# Designing a nanobody against a YHS domain-containing protein

The target is a YHS domain-containing protein from Alphaproteobacteria.

Target sequence: MKRFAFAALAAISFGLPAFAGPQFVDQTGYAVSGYDVVAYRSLDQVAVGQPQAAAVPGRTDITAEYNGAKFAFFSEENRAKFLENPAYFVPQYDGHCAYGVSKGGKVPGNPNLWRIVDDRLYLNITKNVVSFWEEDIPGNINLAEGNWPGIEPKDASGNPIPNFTSSAPNN

Starting nanobody, numbered sequentially along the chain: QVQLVESGGGLVQAGGSLRLSCAASGSSIEYLDMGWYRQAPGKQRELVAAIFDEVMIGYADSVKGRFTLSRDNAKNTVYLQMNSLKPEDTAVYYCNVENDGEYWGQGTQVTVSS

Folding the sequences together gives this model.
Amino acid sequence: MKRFAFAALAAISFGLPAFAGPQFVDQTGYAVSGYDVVAYRSLDQVAVGQPQAAAVPGRTDITAEYNGAKFAFFSEENRAKFLENPAYFVPQYDGHCAYGVSKGGKVPGNPNLWRIVDDRLYLNITKNVVSFWEEDIPGNINLAEGNWPGIEPKDASGNPIPNFTSSAPNN
Amino acid sequence: QVQLVESGGGLVQAGGSLRLSCAASGSSIEYLDMGWYRQAPGKQRELVAAIFDEVMIGYADSVKGRFTLSRDNAKNTVYLQMNSLKPEDTAVYYCNVENDGEYWGQGTQVTVSS
């Protein structure tokens, strides 16, 4: 008896960019270096030009997946809020530096260099970059929004966050 | 540990040019945030220009179009080309880097006479 072998036809996808680029994930293996993206909304935001409060570490046992990346949360309540509306809580530009996108590039966002503008979370990579971004936040966001459709399909940054050691997620 | 040494300061007439150098040792400056700050007497230190990986370069509005920041990784050095200098540019200029901490040079004096 001869066996009929069916060759499986591998579908090759060409030319369709992902609508969302890969989420930036650093050496922690977590989006936003394992810090709780929901918790930013509970922090008091200071005036432009002043340092923000530090980001809140998530826990290794309280996580969810979104956009191909793992997020950690400080509490079950925060994870539940996230799961109801993930797009609301995630940082803009897949966790990349907002000023970097305004300049046409993808570089990491630092979880501690954050700001909420018009109900959107933004990260920047260094204190110098925060200073330049804050000189014209509306103008820089406008430039970044214009650049992002062309940048989004590119790979997430592989670069480390300078002057930063994650203390998240926690056990 | 990173050590930074600024040079190239001096006295120059208004409209003139100077090139500041910041030589780093102890670590490569490639993919690090390198910045130039300045401080005039009685004023707060202000950011002038900064460069980090991906050749992202920012300038304070007061120096845009007149100052150019560049990096030479082979020499582990950052340069600030200052053109069309004004008396208001008179200050001590400091180089800084963020790595495993913040590091600063000793400063170099720039004096622009009218």

Every structure and binding effect described here is a computer prediction, not a measurement.

## CDR3 and CDR1

What happens when E102D shortens an acidic side chain in the binder's CDR3, where Glu102 only grazes the target's Lys127? The substitution is predicted to be harmless but no help, so the starting design remains the incumbent, the best design so far. Asp102 makes no lasting contact with the target, which suggests the original touch matters little.

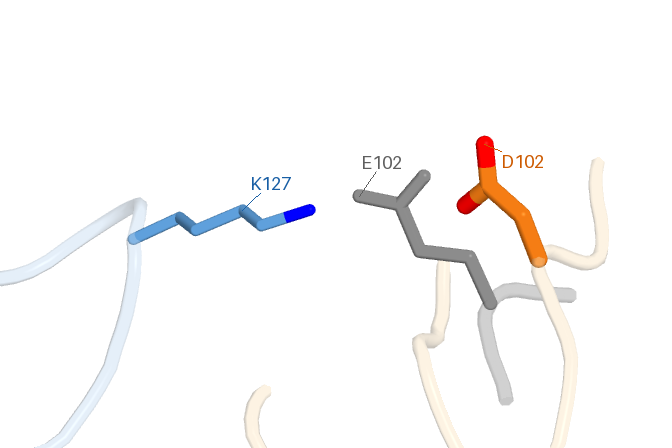
E102D near the target's Lys127, with the old side chain in gray, the new one in orange and target residues in blue. Dashes in these pictures mark polar contacts in a single prediction; the discussion ignores those that don't recur across predictions.

Can threonine serve at two binder positions at once, through D33T and N99T? Asp33 in CDR1 hydrogen-bonds to and rests against the target's Thr126 and Asn128, while Asn99 in CDR3 brushes the target's Asn163. The pair is predicted to be harmful. The binder's Thr99 forms a backbone-to-backbone hydrogen bond with Asn163, but Thr33 merely skims the target's Thr126 and Pro162. A salt bridge from the binder's Glu98 to the target's Lys127 also disappears. The lost polar contacts may outweigh the gain, though this trial cannot separate the substitutions.

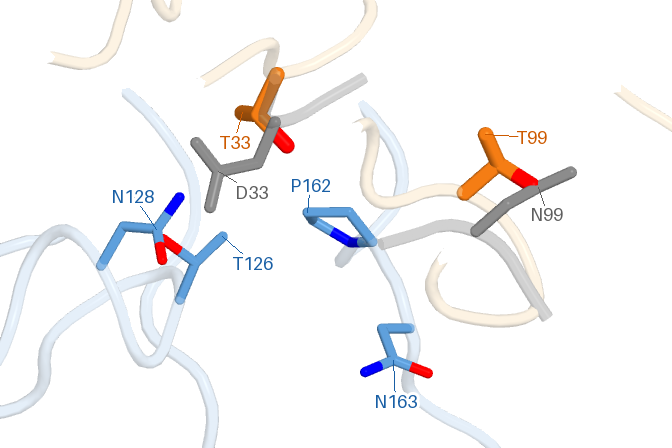
D33T and N99T with the target's Thr126, Asn128, Pro162 and Asn163.

How does the binder fare with D33N and G101S? The first turns the carboxylate bonded to the target's Thr126 and Asn128 into an amide, and the second replaces a glycine in faint contact with the target's Asn163. Together they are predicted to be harmful. Ser101 gains a backbone hydrogen bond to Asn163, while Asn33 lies against Thr126 without bonding. An amide is a weaker hydrogen-bond acceptor than a carboxylate, which could explain the result, although Ser101 may share the blame.

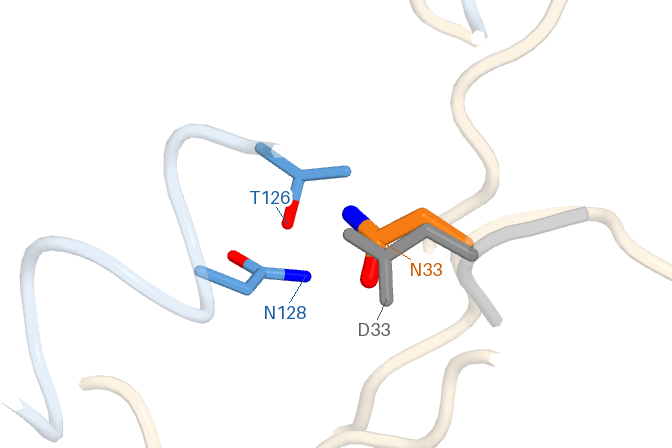
D33N beside the target's Thr126 and Asn128.

What if D33E keeps the carboxylate that meets the target's Thr126 and Asn128, but on a longer side chain? The prediction is neutral. The binder's Glu33 reproduces the aspartate's hydrogen bonds and packing, so the site seems to allow the extra length. The binder's Glu98 loses its contacts with the target's Lys127 and Asn163, at no evident net cost.

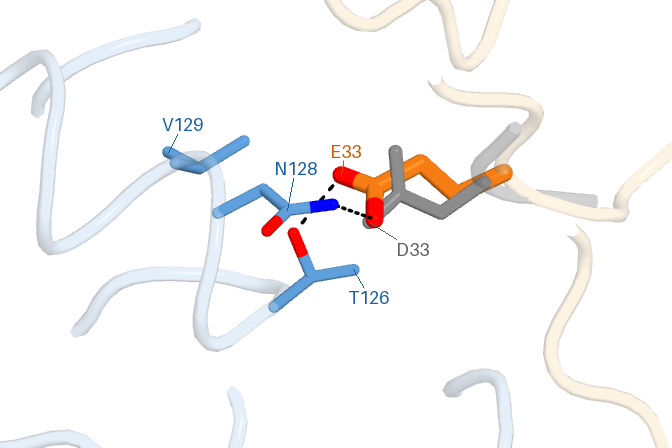
D33E with the target's Thr126, Asn128 and Val129.

What comes of changing the charge of CDR3 with E98R and D100G? The binder's Glu98 pairs with the target's Lys127 and leans on Asn163, which the binder's Asp100 also touches lightly. This combination is predicted to be very harmful, and the variant cannot be placed on the target with any confidence. Arginine might repel Lys127 and glycine might loosen the loop, but without a reliable structure both ideas are guesses.

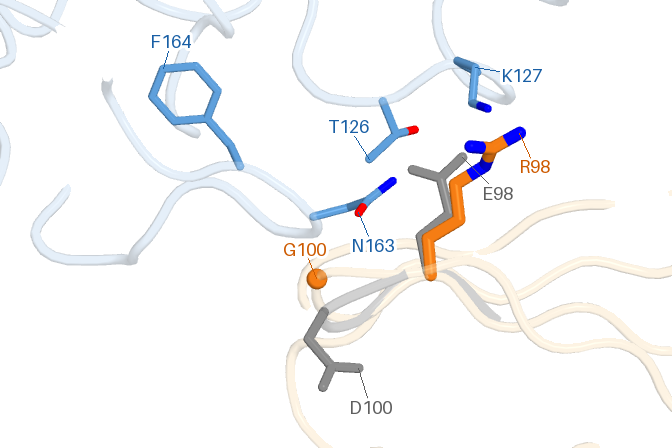
E98R and D100G, laid onto the earlier design's pose, with the target's Thr126, Lys127, Asn163 and Phe164.

What do the smaller side chains of M34V and N99S bring? The binder's Met34 has no stable contact with the target, and its Asn99 just reaches the target's Asn163. The pair is predicted to be helpful, and both substitutions enter the incumbent. Val34 also stays clear of the target, while the backbone of Ser99 hydrogen-bonds to the backbone of Asn163. Threonine made the same bond, now seen with the binder's Asp33 intact. That bond may account for the gain, or Val34 may help shape CDR1 from within. The salt bridge between the binder's Glu98 and the target's Lys127 is lost, so it appears dispensable.

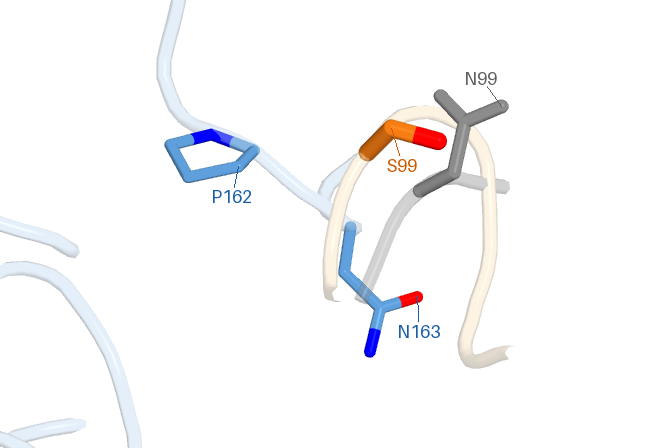
N99S beside the target's Pro162 and Asn163.

## Around the target's Asn128

How does a large aromatic ring compare with the binder's Asp33, bonded to the target's Thr126 and Asn128? D33W is predicted to be harmless, and the incumbent stands. Trp33 makes none of those hydrogen bonds and settles instead against the target's Tyr99, Ile125 and Val129, while nearby CDR2 contacts reshuffle. Burying these nonpolar side chains plausibly repays the lost polar interactions.

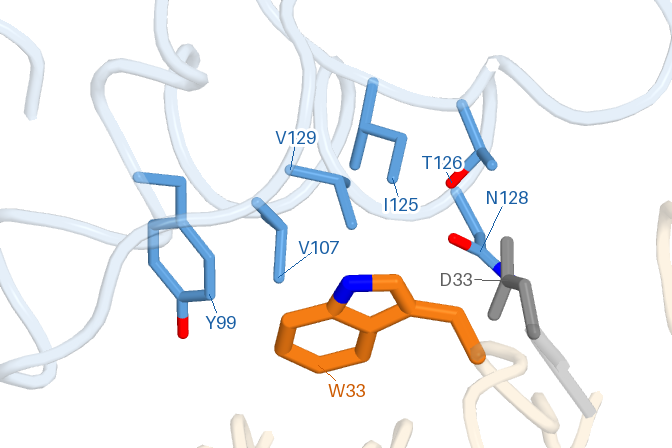
D33W among the target's Tyr99, Val107, Ile125, Thr126, Asn128 and Val129.

And how does a small hydroxyl compare, when D33S replaces that same partner of the target's Thr126 and Asn128? This substitution is predicted to be harmful. The binder's Ser33 touches Thr126 but forms no hydrogen bond to the target. Serine seems too short to stand in for the carboxylate and too small to bury surface as tryptophan does.

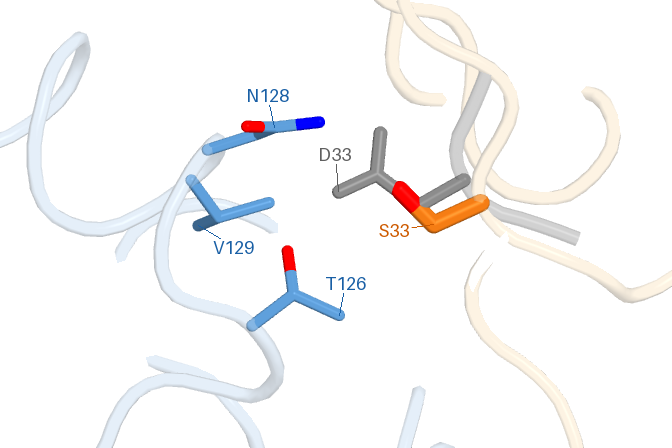
D33S with the target's Thr126, Asn128 and Val129.

What is the effect of adding bulk with G35T and A50F? The binder's Gly35 hardly meets the target's Asn128, and its Ala50, in CDR2, sits against Asn128 and Phe132. The predicted effect is neutral, so neither is kept. Thr35 hydrogen-bonds to Asn128, and Phe50 nestles against the target's Tyr99, Val129 and Phe132. The new contacts look favorable and do not explain the lack of a gain.

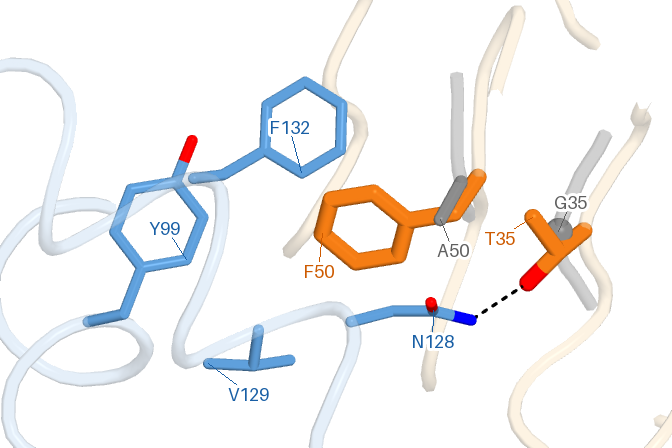
G35T and A50F with the target's Tyr99, Asn128, Val129 and Phe132.

What does D33T do by itself to the binder's hold on the target's Thr126 and Asn128? Alone, it is predicted to be harmful. The binder's Thr33 rests on Asn128, but the aspartate's hydrogen bonds are gone. Like serine, it probably offers too little in exchange, and it may well have caused the earlier setback alongside N99T.

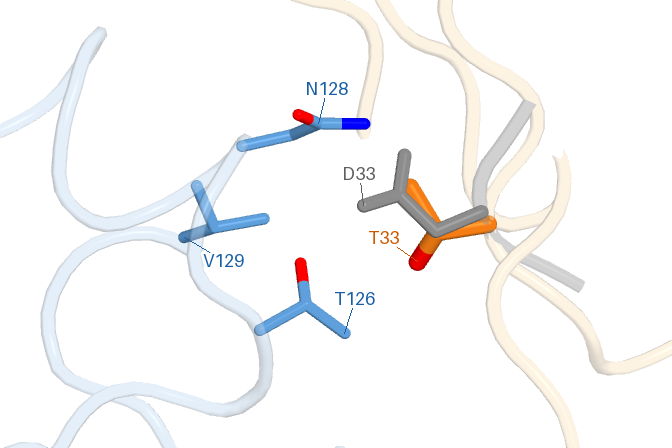
D33T beside the target's Thr126, Asn128 and Val129.

## CDR2 and the neighboring loops

Does a branched side chain suit binder position 56 in CDR2? M56I replaces a methionine that lies across the target's Gly100, Lys103, Val107 and Val129. It is predicted to be helpful and joins the incumbent. Ile56 fits against the target's Tyr99, Gly100 and Val107. In CDR1, the binder's Tyr31 now meets the target's Asn159 and Pro160, and its Leu32 meets Pro162. Isoleucine is less flexible than methionine, so it may give up less freedom on settling into this largely nonpolar patch.

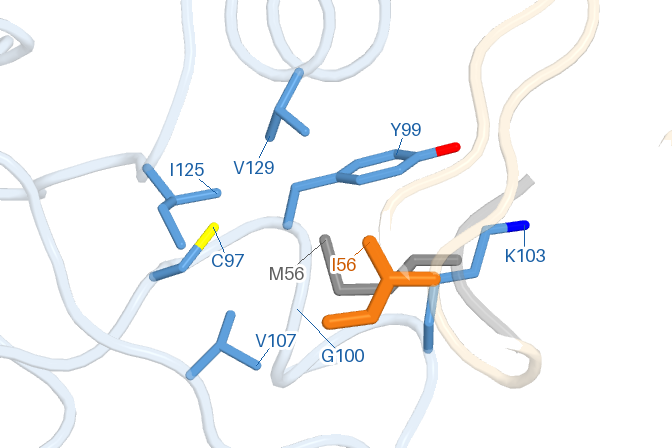
M56I among the target's Cys97, Tyr99, Gly100, Lys103, Val107, Ile125 and Val129.

What follows when G101K puts a long, positive side chain on the binder glycine that skims the target's Asn163? The substitution is predicted to be harmless, with no gain to carry forward. Lys101 makes the same faint contact, and the binder's Tyr31 slips off the target's Pro160. The lysine probably remains mostly in solvent.

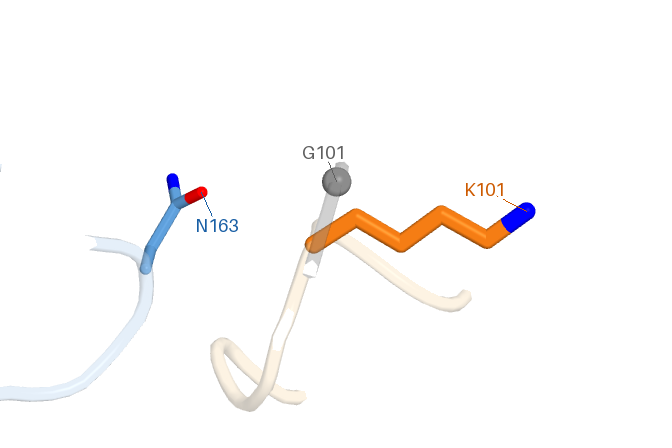
G101K near the target's Asn163.

How does D33T fare now that the binder carries Ile56? In this incumbent, Asp33 lies against the target's Thr126 and Asn128 and hydrogen-bonds only to Thr126. Here the substitution is predicted to be very harmful. Thr33 retains some packing on Thr126 but loses the hydrogen bond and the contact with Asn128. This fits the earlier threonine results, though the contacts do not show why the penalty is larger.

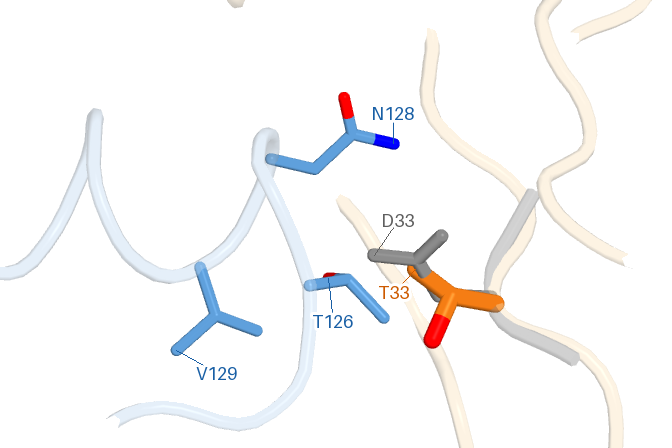
D33T in the Ile56 design, with the target's Thr126, Asn128 and Val129.

What if D33I and E98K replace two of the binder's acids together? Asp33 is bonded to the target's Thr126 and touches Asn128, while Glu98 rests against the target's Lys127 and Asn163. The predicted harm is large, and the nanobody adopts a different pose. Ile33 now lies on the target's Tyr99 and Phe132, Lys98 also meets Phe132, and each forms a backbone hydrogen bond with the target's Asn128. Losing the carboxylate at position 33 and bringing a positive charge near Lys127 could each disfavor the original pose.

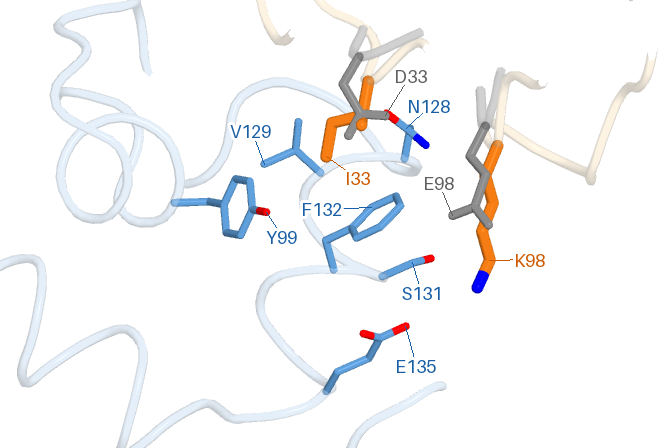
D33I and E98K, with the old binder laid onto the new pose, beside the target's Tyr99, Asn128, Val129, Ser131, Phe132 and Glu135.

## Facing the target's Tyr99 and Phe132

What happens when G58F and G101P replace two binder glycines? Gly58 in CDR2 is in marginal contact with the target's Tyr99 and Phe132, as Gly101 is with the target's Asn163. The combination is predicted to be very harmful. Phe58 rests on Phe132, Pro101 has no lasting target contact, and the binder's Asp53 gains a hydrogen bond to the target's Asn159. However, the binder's Leu47 and Ala50 leave the target's Asn128, and its Leu32 leaves Pro162. The ring may crowd the interface, or proline may distort CDR3, and the trial cannot tell which.

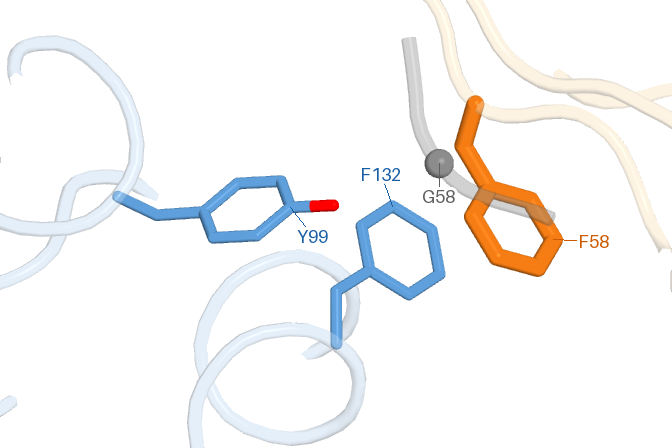
G58F beside the target's Tyr99 and Phe132.

What about G58S, which gives a hydroxyl to the binder glycine that grazes the target's Tyr99 and Phe132? Serine is predicted to be helpful, and this variant becomes the incumbent. Ser58 fits against both rings and hydrogen-bonds to Tyr99. The binder's Asp53 bonds to the target's Asn159, and its Val55 shifts from the target's Lys103 onto Gly100 and Gly105. The Asp53 bond and the loss of the Leu32 and Ala50 contacts also occurred in the phenylalanine variant, so the likelier source of the gain is a small side chain that fills the gap and bonds to the tyrosine.

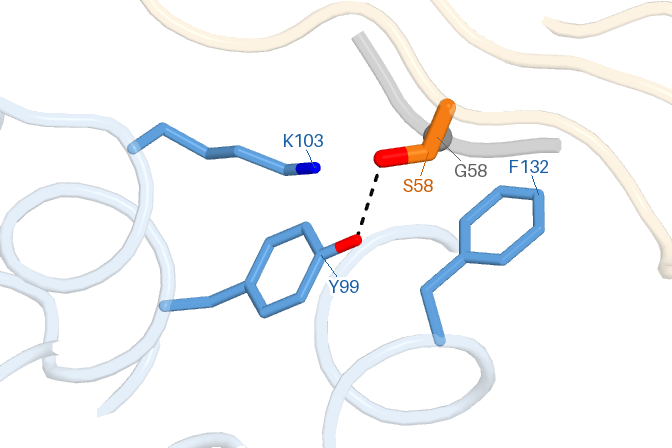
G58S with the target's Tyr99, Lys103 and Phe132.

## What this target wants from a binder

The best design overall carries M34V, M56I, G58S and N99S. It is predicted to bind far better than the starting nanobody, with a confidently modelled interface.

Its sequence is: QVQLVESGGGLVQAGGSLRLSCAASGSSIEYLDVGWYRQAPGKQRELVAAIFDEVIISYADSVKGRFTLSRDNAKNTVYLQMNSLKPEDTAVYYCNVESDGEYWGQGTQVTVSS

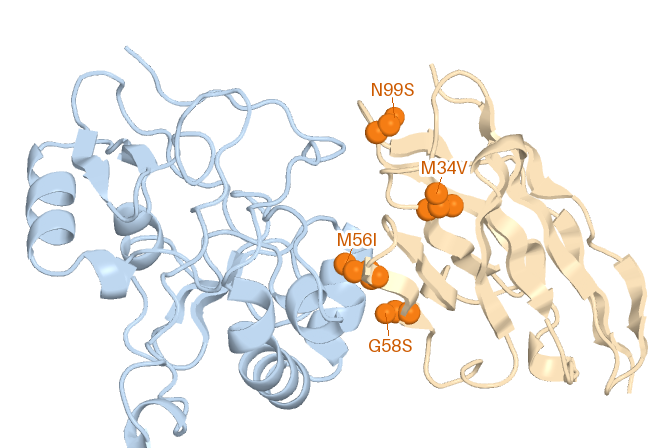
The whole final complex, with the target in pale blue, the binder in pale orange and the side chains that differ from the start as orange spheres.

At the target's Thr126 and Asn128, the predictions favor a carboxylate at binder position 33. Aspartate and glutamate perform alike, and tryptophan draws level, apparently through nonpolar packing. The binder's Tyr37 and Asn96 also hydrogen-bond to Asn128, though neither was varied.

Over the target's Tyr99, Gly100, Val107 and Phe132, the predictions favor a close, mostly nonpolar fit, with isoleucine at binder position 56 and a small hydrogen-bonding serine at 58. The binder's Leu47, Ala50, Phe52 and Val55 complete this surface, and added bulk at 35 and 50 together brings no predicted gain.

In CDR3, they favor Ser99, tested together with Val34, whose backbone pairs with the target's Asn163. Binder positions 101 and 102 tolerate lysine and aspartate respectively, and the salt bridge to the target's Lys127 seems optional.

The clearest choices to avoid are serine and threonine at binder position 33. Asparagine or isoleucine there, a positive residue at 98, glycine at 100, phenylalanine at 58 and serine or proline at 101 are also suspect, but each appears only within a pair predicted to be harmful, so its own share is uncertain.